# A helical minibinder against S-adenosylmethionine decarboxylase proenzyme

The target, S-adenosylmethionine decarboxylase proenzyme from the Patescibacteria group, has the sequence: MITQRFHYIFDAWGISPKNLNNKKLVDSLLKDVSKICKMRIIGGPLVVQGMEYNPGISGFCIIDFSHISIHTFSGPGEVCVDIFSCKPFNPEEVKKYLLKKLKVKAKNLFFFQVNYPSRR

The starting design, a 67-residue minibinder, is: HRRRPHSPEELRAIRRRADAFRDFLQALMRRRRADGDGDGDDDQARAIRVLRSHRQHLRSVLAAAEQ

This is the structural model for those sequences.
Amino acid sequence: MITQRFHYIFDAWGISPKNLNNKKLVDSLLKDVSKICKMRIIGGPLVVQGMEYNPGISGFCIIDFSHISIHTFSGPGEVCVDIFSCKPFNPEEVKKYLLKKLKVKAKNLFFFQVNYPSRR
Amino acid sequence: HRRRPHSPEELRAIRRRADAFRDFLQALMRRRRADGDGDGDDDQARAIRVLRSHRQHLRSVLAAAEQ
């Protein structure tokens, strides 16, 4: 059976910059998103300070058959979430969580599925 | 054959993500050089491989959108 790949991008903006240069925030986002997707972290989280020319925090974890990457951009007040999964998950539940956690309104959050090329 | 194309807004988000992965890779590689062959090397090495692959995938999506 060919396993389908799901890649969703979530962009949120209009976030207070002081909340975004915070490794604990990215760590909790990684853990909370994995729980919402009903998947278990099996590697990481790995959370690091970004480069000085584009300040923010970057984090990565491996979950069951999946990977999550999170980036904050403390200058413009933005958070980016990527979920790569071999299993389906409900992106609306992730959206609801991010709206509440980041204290942004729905108009300040955008998500979509990235088109994966066929295996040929 | 054409797939349903991404909107310009989606393509901008994808491009920004490719840039974010590039920056993340730079930060990880700087950290690895400073640490040498320290503990956690396998997790960091795997993260680098996965992020490189995802960045290249995103760049191919962008290239295909330009036809």

The site is a β-sheet face and its bordering loops. On the target, it combines non-polar side chains such as Leu46, Val48, Phe60 and Phe112 with the acidic Asp11, Glu78 and Asp82. The binder covers it with two helices and an N-terminal loop. Nothing here is measured: all structures and outcomes come from structure prediction. Each variant is compared with the parent sequence, the best design up to that point. Swapped residues always belong to the binder, and the partners they contact belong to the target.

## The two helices on the sheet

Valine in place of Arg17, with asparagine in place of Val50, is predicted to be damaging. Arg17, in helix 1, forms salt bridges with the target's Asp11 and Asp82, whereas valine only grazes Ile9 and Val114. In helix 2, asparagine loses the packing of Val50 against Phe60 and His67. The binder adopts a different pose, and either swap could be responsible.

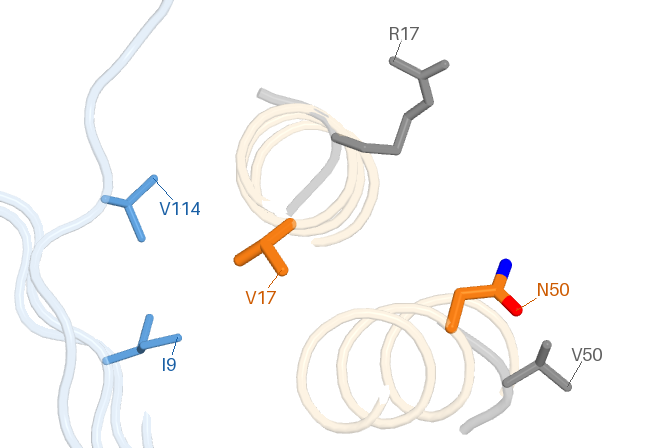
Valine for Arg17 and asparagine for Val50 near target Ile9 and Val114, with the old binder overlaid on the new pose (old side chains gray, new orange, target residues blue). Here and below, any dashes link polar atoms that lie close in one sampled model; only those that persist from model to model count as bonds in the text.

Arginine in place of Glu9, with leucine in place of Asp43, gives a better predicted binder. Position 9 rests on Phe110 with either charge. Asp43, in helix 2, hardly reaches the target, while leucine packs against Gly43, Gly44 and Leu46, and the binder's Val61 gains contact with Tyr116. Covering a non-polar patch plausibly explains the gain, although neither swap is isolated. Both enter the parent sequence.

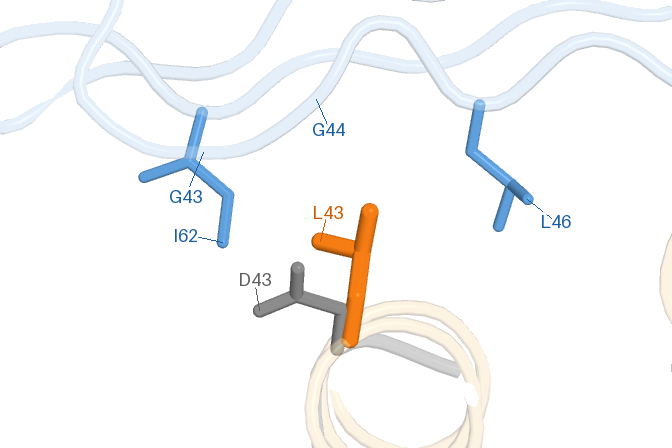
Leucine in place of Asp43, with target Gly43, Gly44, Leu46 and Ile62.

Methionine in place of His57 is predicted to be tolerated. The flexible chain keeps the contact with Tyr116 and reaches Arg5 and Phe84, but the binder's His54 loses its hydrogen bond to His67. Like every variant that merely ties, this one is not carried forward.

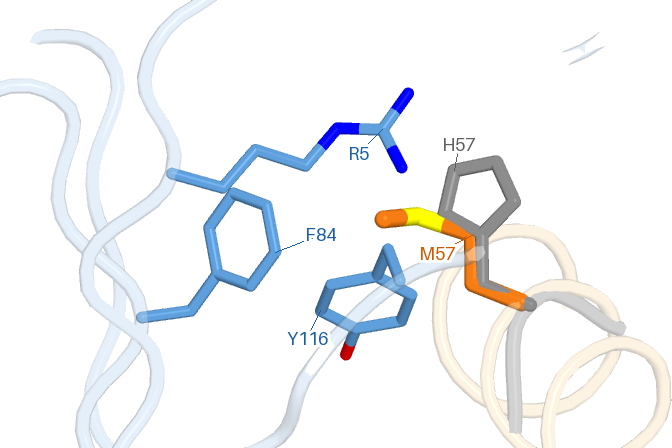
Methionine in place of His57, with target Arg5, Phe84 and Tyr116.

Glutamate in place of Val50 scores below the parent sequence. The packing on Phe60 and His67 disappears, and the pose changes. Because this swap stands alone, it suggests that the site needs a non-polar side chain, and that asparagine here may have been enough to harm the first variant.

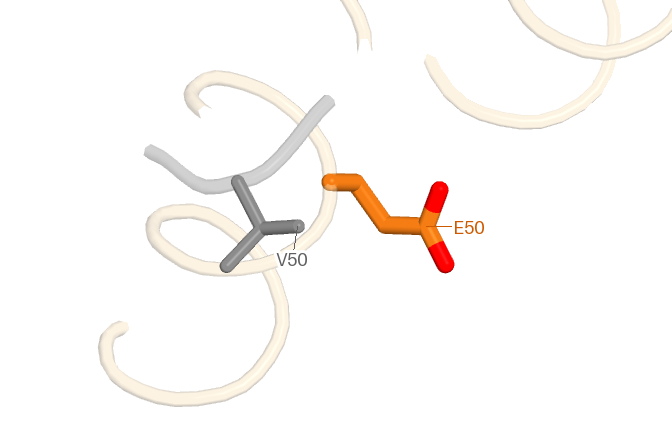
Glutamate in place of Val50, with the old binder overlaid on the new pose and no target residue near enough to draw.

Phenylalanine in place of Arg17, with lysine in place of Ser60, scores level with the parent sequence. The ring gives up the salt bridges but packs on Ser69, His71, Cys80, Val81 and Asp82, while the binder's His54 gains hydrogen bonds to His7 and Asp82. These contacts may compensate. Position 60 only brushes Pro117 in either form.

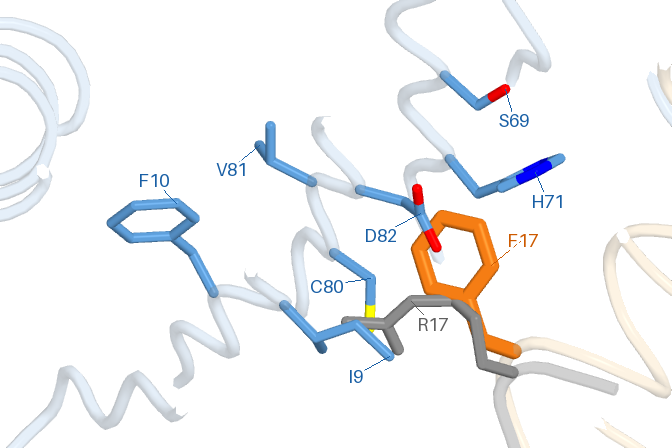
Phenylalanine in place of Arg17, with target Ser69, His71, Cys80, Val81 and Asp82 among its neighbours.

Histidine in place of Arg17, with glutamine in place of Ala47, is predicted to be tolerated. Histidine trades the salt bridges for hydrogen bonds to Ser69 and Asp82. Glutamine keeps alanine's contact with Phe60, extends to Leu46 and Ile62, and hydrogen-bonds to the Gly43 backbone. Again the binder's His54 engages Asp82, suggesting that this carboxylate can be satisfied in several ways.

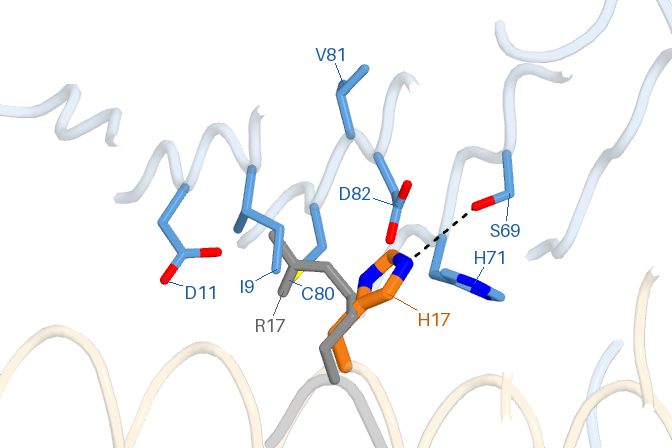
Histidine in place of Arg17, with nearby target residues including Ile9, Ser69 and Asp82.

Isoleucine in place of Leu58 leaves the prediction about the same. Leucine packs on His7, whereas its β-branched isomer only skims His7 and Tyr116, so this contact probably contributes little.

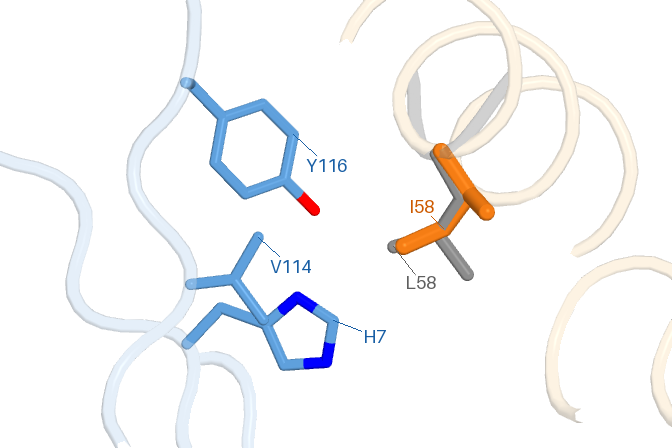
Isoleucine in place of Leu58, with target His7, Val114 and Tyr116.

## Helix 1 and its surroundings

Tyrosine in place of Arg3, methionine in place of Glu10 and valine in place of Ala27 together score on a par with the parent sequence. Position 3 goes from marginal contact to none that persists, and methionine lies on Phe110 and Phe112 as glutamate does. Valine fits more closely than alanine against Val48, Gly50 and Met51, but the binder's Gln26 and Leu28 lose packing on that same patch, perhaps cancelling the gain.

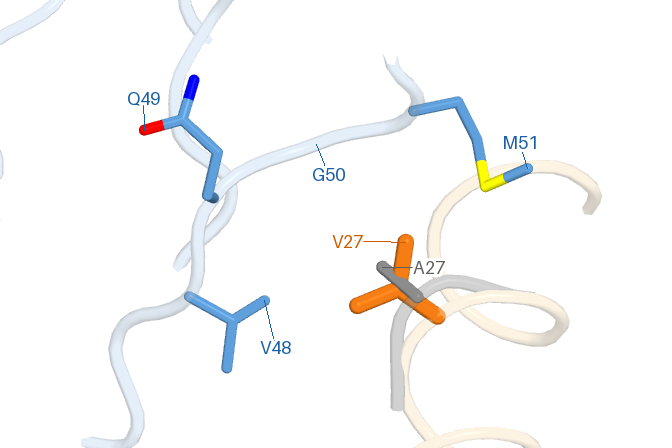
Valine in place of Ala27, with target Val48, Gln49, Gly50 and Met51.

Glutamine in place of Glu10, serine in place of Ala13 and lysine in place of His54 are jointly predicted to be tolerated. Positions 10 and 13 keep their aromatic partners, and the serine hydroxyl adds a hydrogen bond to Asp11. Lysine, in helix 2, still packs on Phe84 but lacks histidine's hydrogen bond to His67.

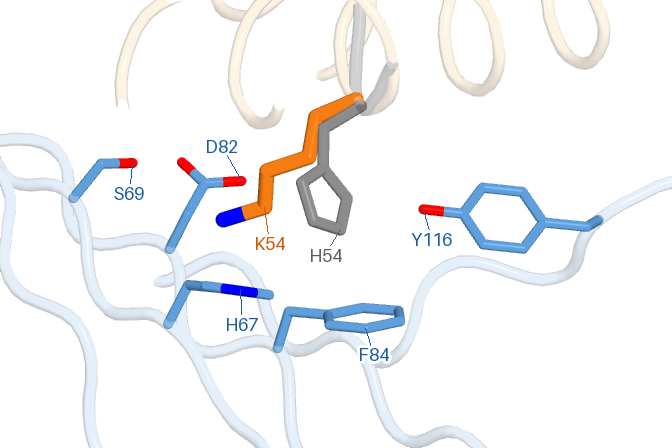
Lysine in place of His54, with nearby target residues including His67, Asp82 and Phe84.

Glutamine in place of Glu10, now with arginine in place of Gln26, scores about the same as the parent sequence. Position 10 stays on Phe110 and Phe112, and arginine reproduces glutamine's packing on Met51 and hydrogen bond to Tyr53. Charge seems unimportant at both sites.

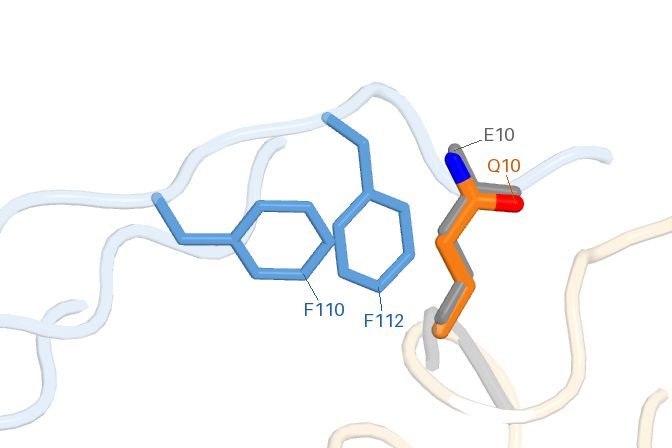
Glutamine in place of Glu10, with target Phe110 and Phe112.

Phenylalanine in place of both Glu10 and Arg16, with leucine in place of Phe24, gives a far poorer predicted binder. No reliable pose emerges, so only the old contacts can be read. Glu10 lies on Phe110 and Phe112, Arg16 pairs with Asp11 and Glu78, and Phe24 spans Val48, Ser58, Gly59, Phe60 and His71. Leucine may underfill the hollow over the glycine, but the lost salt bridges or added rings could equally be responsible.

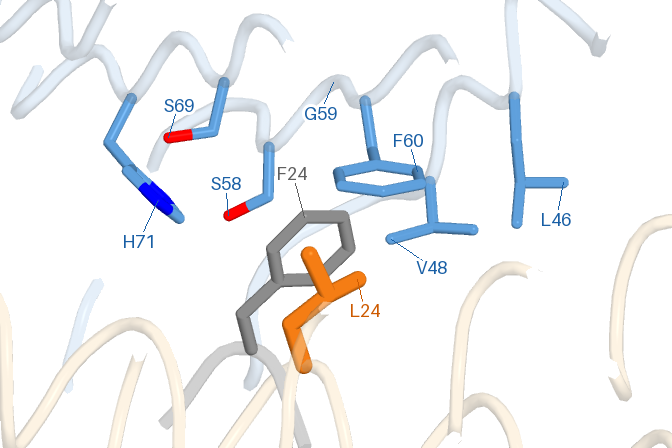
Leucine in place of Phe24, with nearby target residues including Val48, Gly59, Phe60 and His71.

Glutamate in place of Ala20 is predicted to be tolerated. Alanine touches His71, whereas the longer chain packs on Phe73, and the binder's His54 turns from His67 towards Asp82. The position appears to have room for a larger residue.

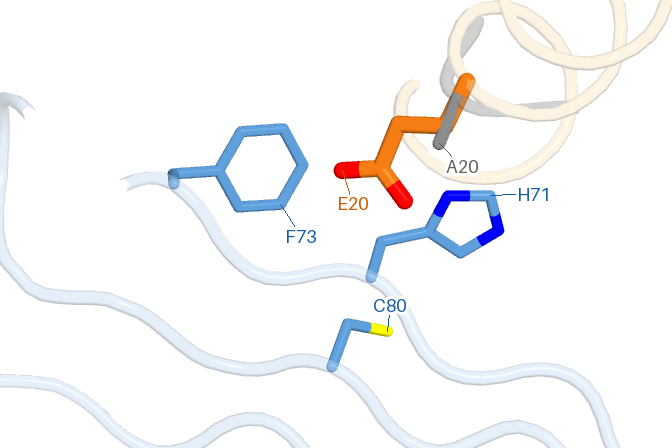
Glutamate in place of Ala20, with target His71, Phe73 and Cys80.

Leucine in place of both Ala13 and His57 scores level with the parent sequence. Leu13 extends alanine's contact from Phe112 to Phe110 and Asp11, while Leu57 stays on Tyr116. The binder's Arg17 loses its salt bridge to Asp11, which may offset the added packing.

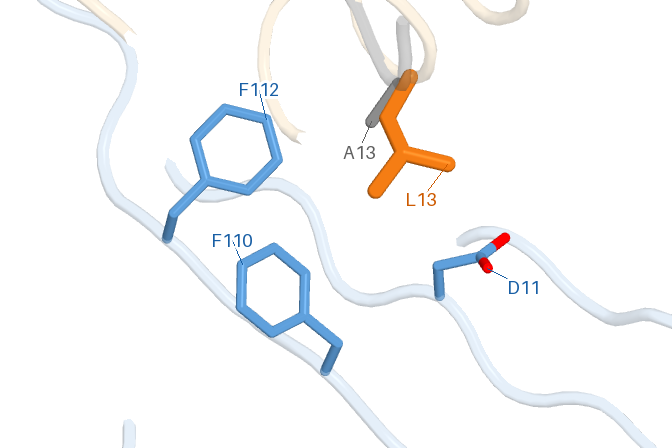
Leucine in place of Ala13, with target Asp11, Phe110 and Phe112.

Isoleucine in place of Ala20, glutamate in place of Arg31 and lysine in place of His54 are together predicted to be advantageous. Isoleucine covers Phe73 and Cys80 as well as His71. Position 31 remains on Val48, and position 54 remains on Phe84 without its hydrogen bond to His67. The binder's Leu43 also reaches Phe60 and Ile62. Since Lys54 appeared in an earlier tie, fuller non-polar packing at position 20 is an attractive explanation, though unproven. All three swaps join the parent sequence.

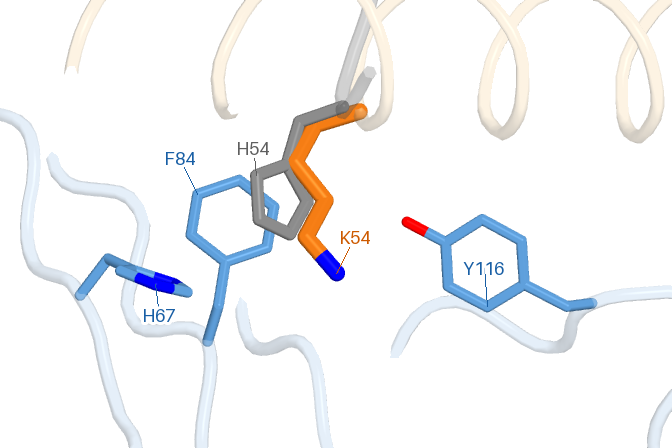
Lysine in place of His54, with target His67, Phe84 and Tyr116.

## The N-terminal loop and neighbouring helical sites

Threonine in place of Arg3 makes no appreciable predicted difference. It packs on Asn115, which arginine only grazes, but this peripheral contact seems to count for little.

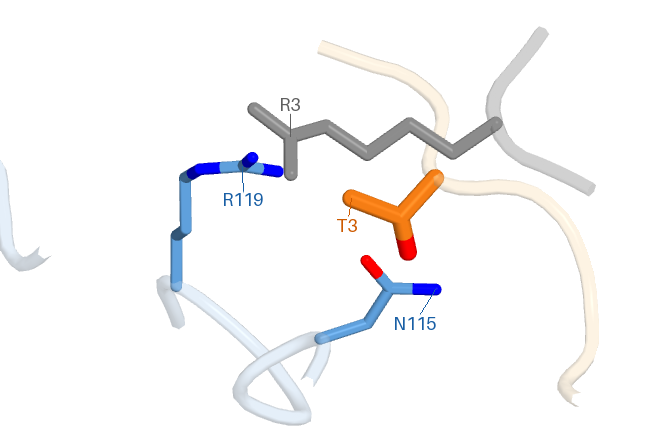
Threonine in place of Arg3, with target Asn115 and Arg119.

Glutamate in place of Arg9, with leucine in place of Gln44, is predicted to be tolerated. The two positions keep their respective partners, Phe110 and Leu46. Restoring the original glutamate without evident cost hints that Leu43 supplied the earlier gain, although the accompanying swap prevents a firm conclusion.

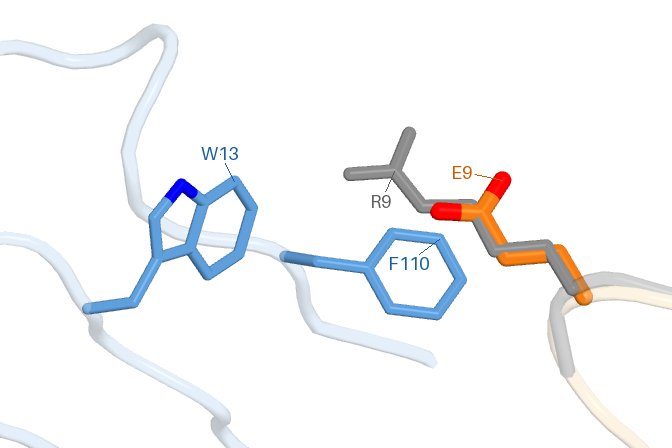
Glutamate in place of Arg9, with target Trp13 and Phe110.

Asparagine in place of His6 scores above the parent sequence. It keeps the packing on Asn115 and the hydrogen bond to that residue's backbone, but gives up Phe112 and Val114. The contacts do not explain the improvement, though asparagine may suit the loop's conformation better. The swap is carried forward.

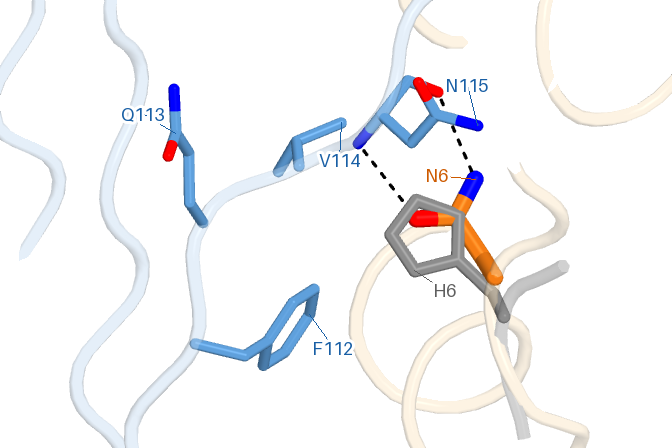
Asparagine in place of His6, with target Phe112, Gln113, Val114 and Asn115.

Glutamine in place of Arg17, proline in place of Asp42 and arginine in place of Ala45 together score level with the parent sequence. Positions 42 and 45 make no lasting contact before or after. Glutamine still packs on Ile9 and Asp82 but loses arginine's salt bridges and hydrogen bonds to the target backbone. The binder's Lys54 now pairs with Asp82, perhaps compensating.

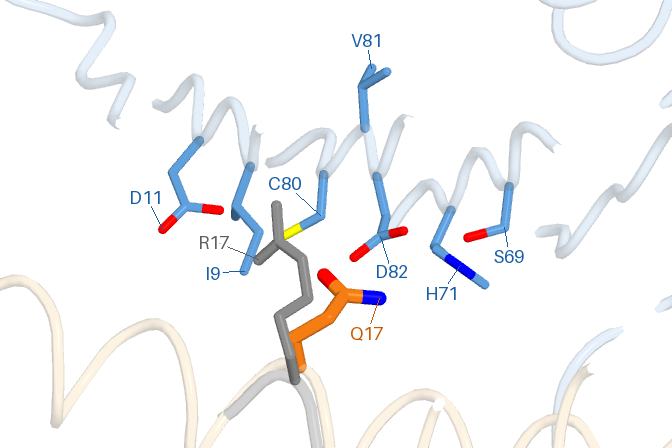
Glutamine in place of Arg17, with nearby target residues including Ile9, Asp11 and Asp82.

## What the target asks of a binder

The best design carries Asn6, Arg9, Ile20, Glu31, Leu43 and Lys54. It is a far better predicted binder than the starting design, and its interface is modelled with confidence. Its sequence is: HRRRPNSPRELRAIRRRADIFRDFLQALMRERRADGDGDGDDLQARAIRVLRSKRQHLRSVLAAAEQ

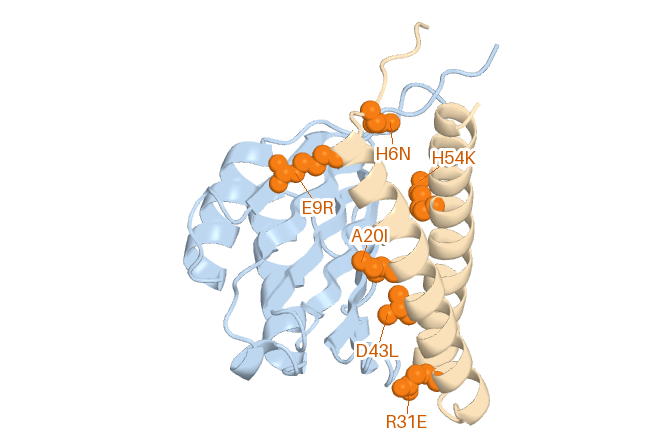
The final complex, with the target pale blue, the binder pale orange and the side chains that differ from the start as orange spheres.

The predictions favor a non-polar core on the sheet. The binder's Val50 should cover the target's Phe60 and His67, and its Phe24 should fill the space over Gly59. Aliphatic side chains at binder position 20, against His71, Phe73 and Cys80, and at position 43, against Leu46 and Ile62, both accompany predicted gains.

The predictions also favor polar partners for the target's acids. The binder's Arg16 pairs with Glu78, and its Arg17 with Asp11 and Asp82. Phenylalanine, histidine and glutamine at position 17 are each tolerated in variants where binder position 54 engages Asp82. In the loop, asparagine at binder position 6 is preferred to histidine for hydrogen bonding to the target's Asn115 backbone.

Binder positions 3, 9, 13, 26 and 57 appear permissive, and extra contacts there bring no clear predicted benefit. What the predictions disfavor is a polar or charged residue at position 50 and, most strongly, the combination of phenylalanine at positions 10 and 16 with leucine in place of Phe24.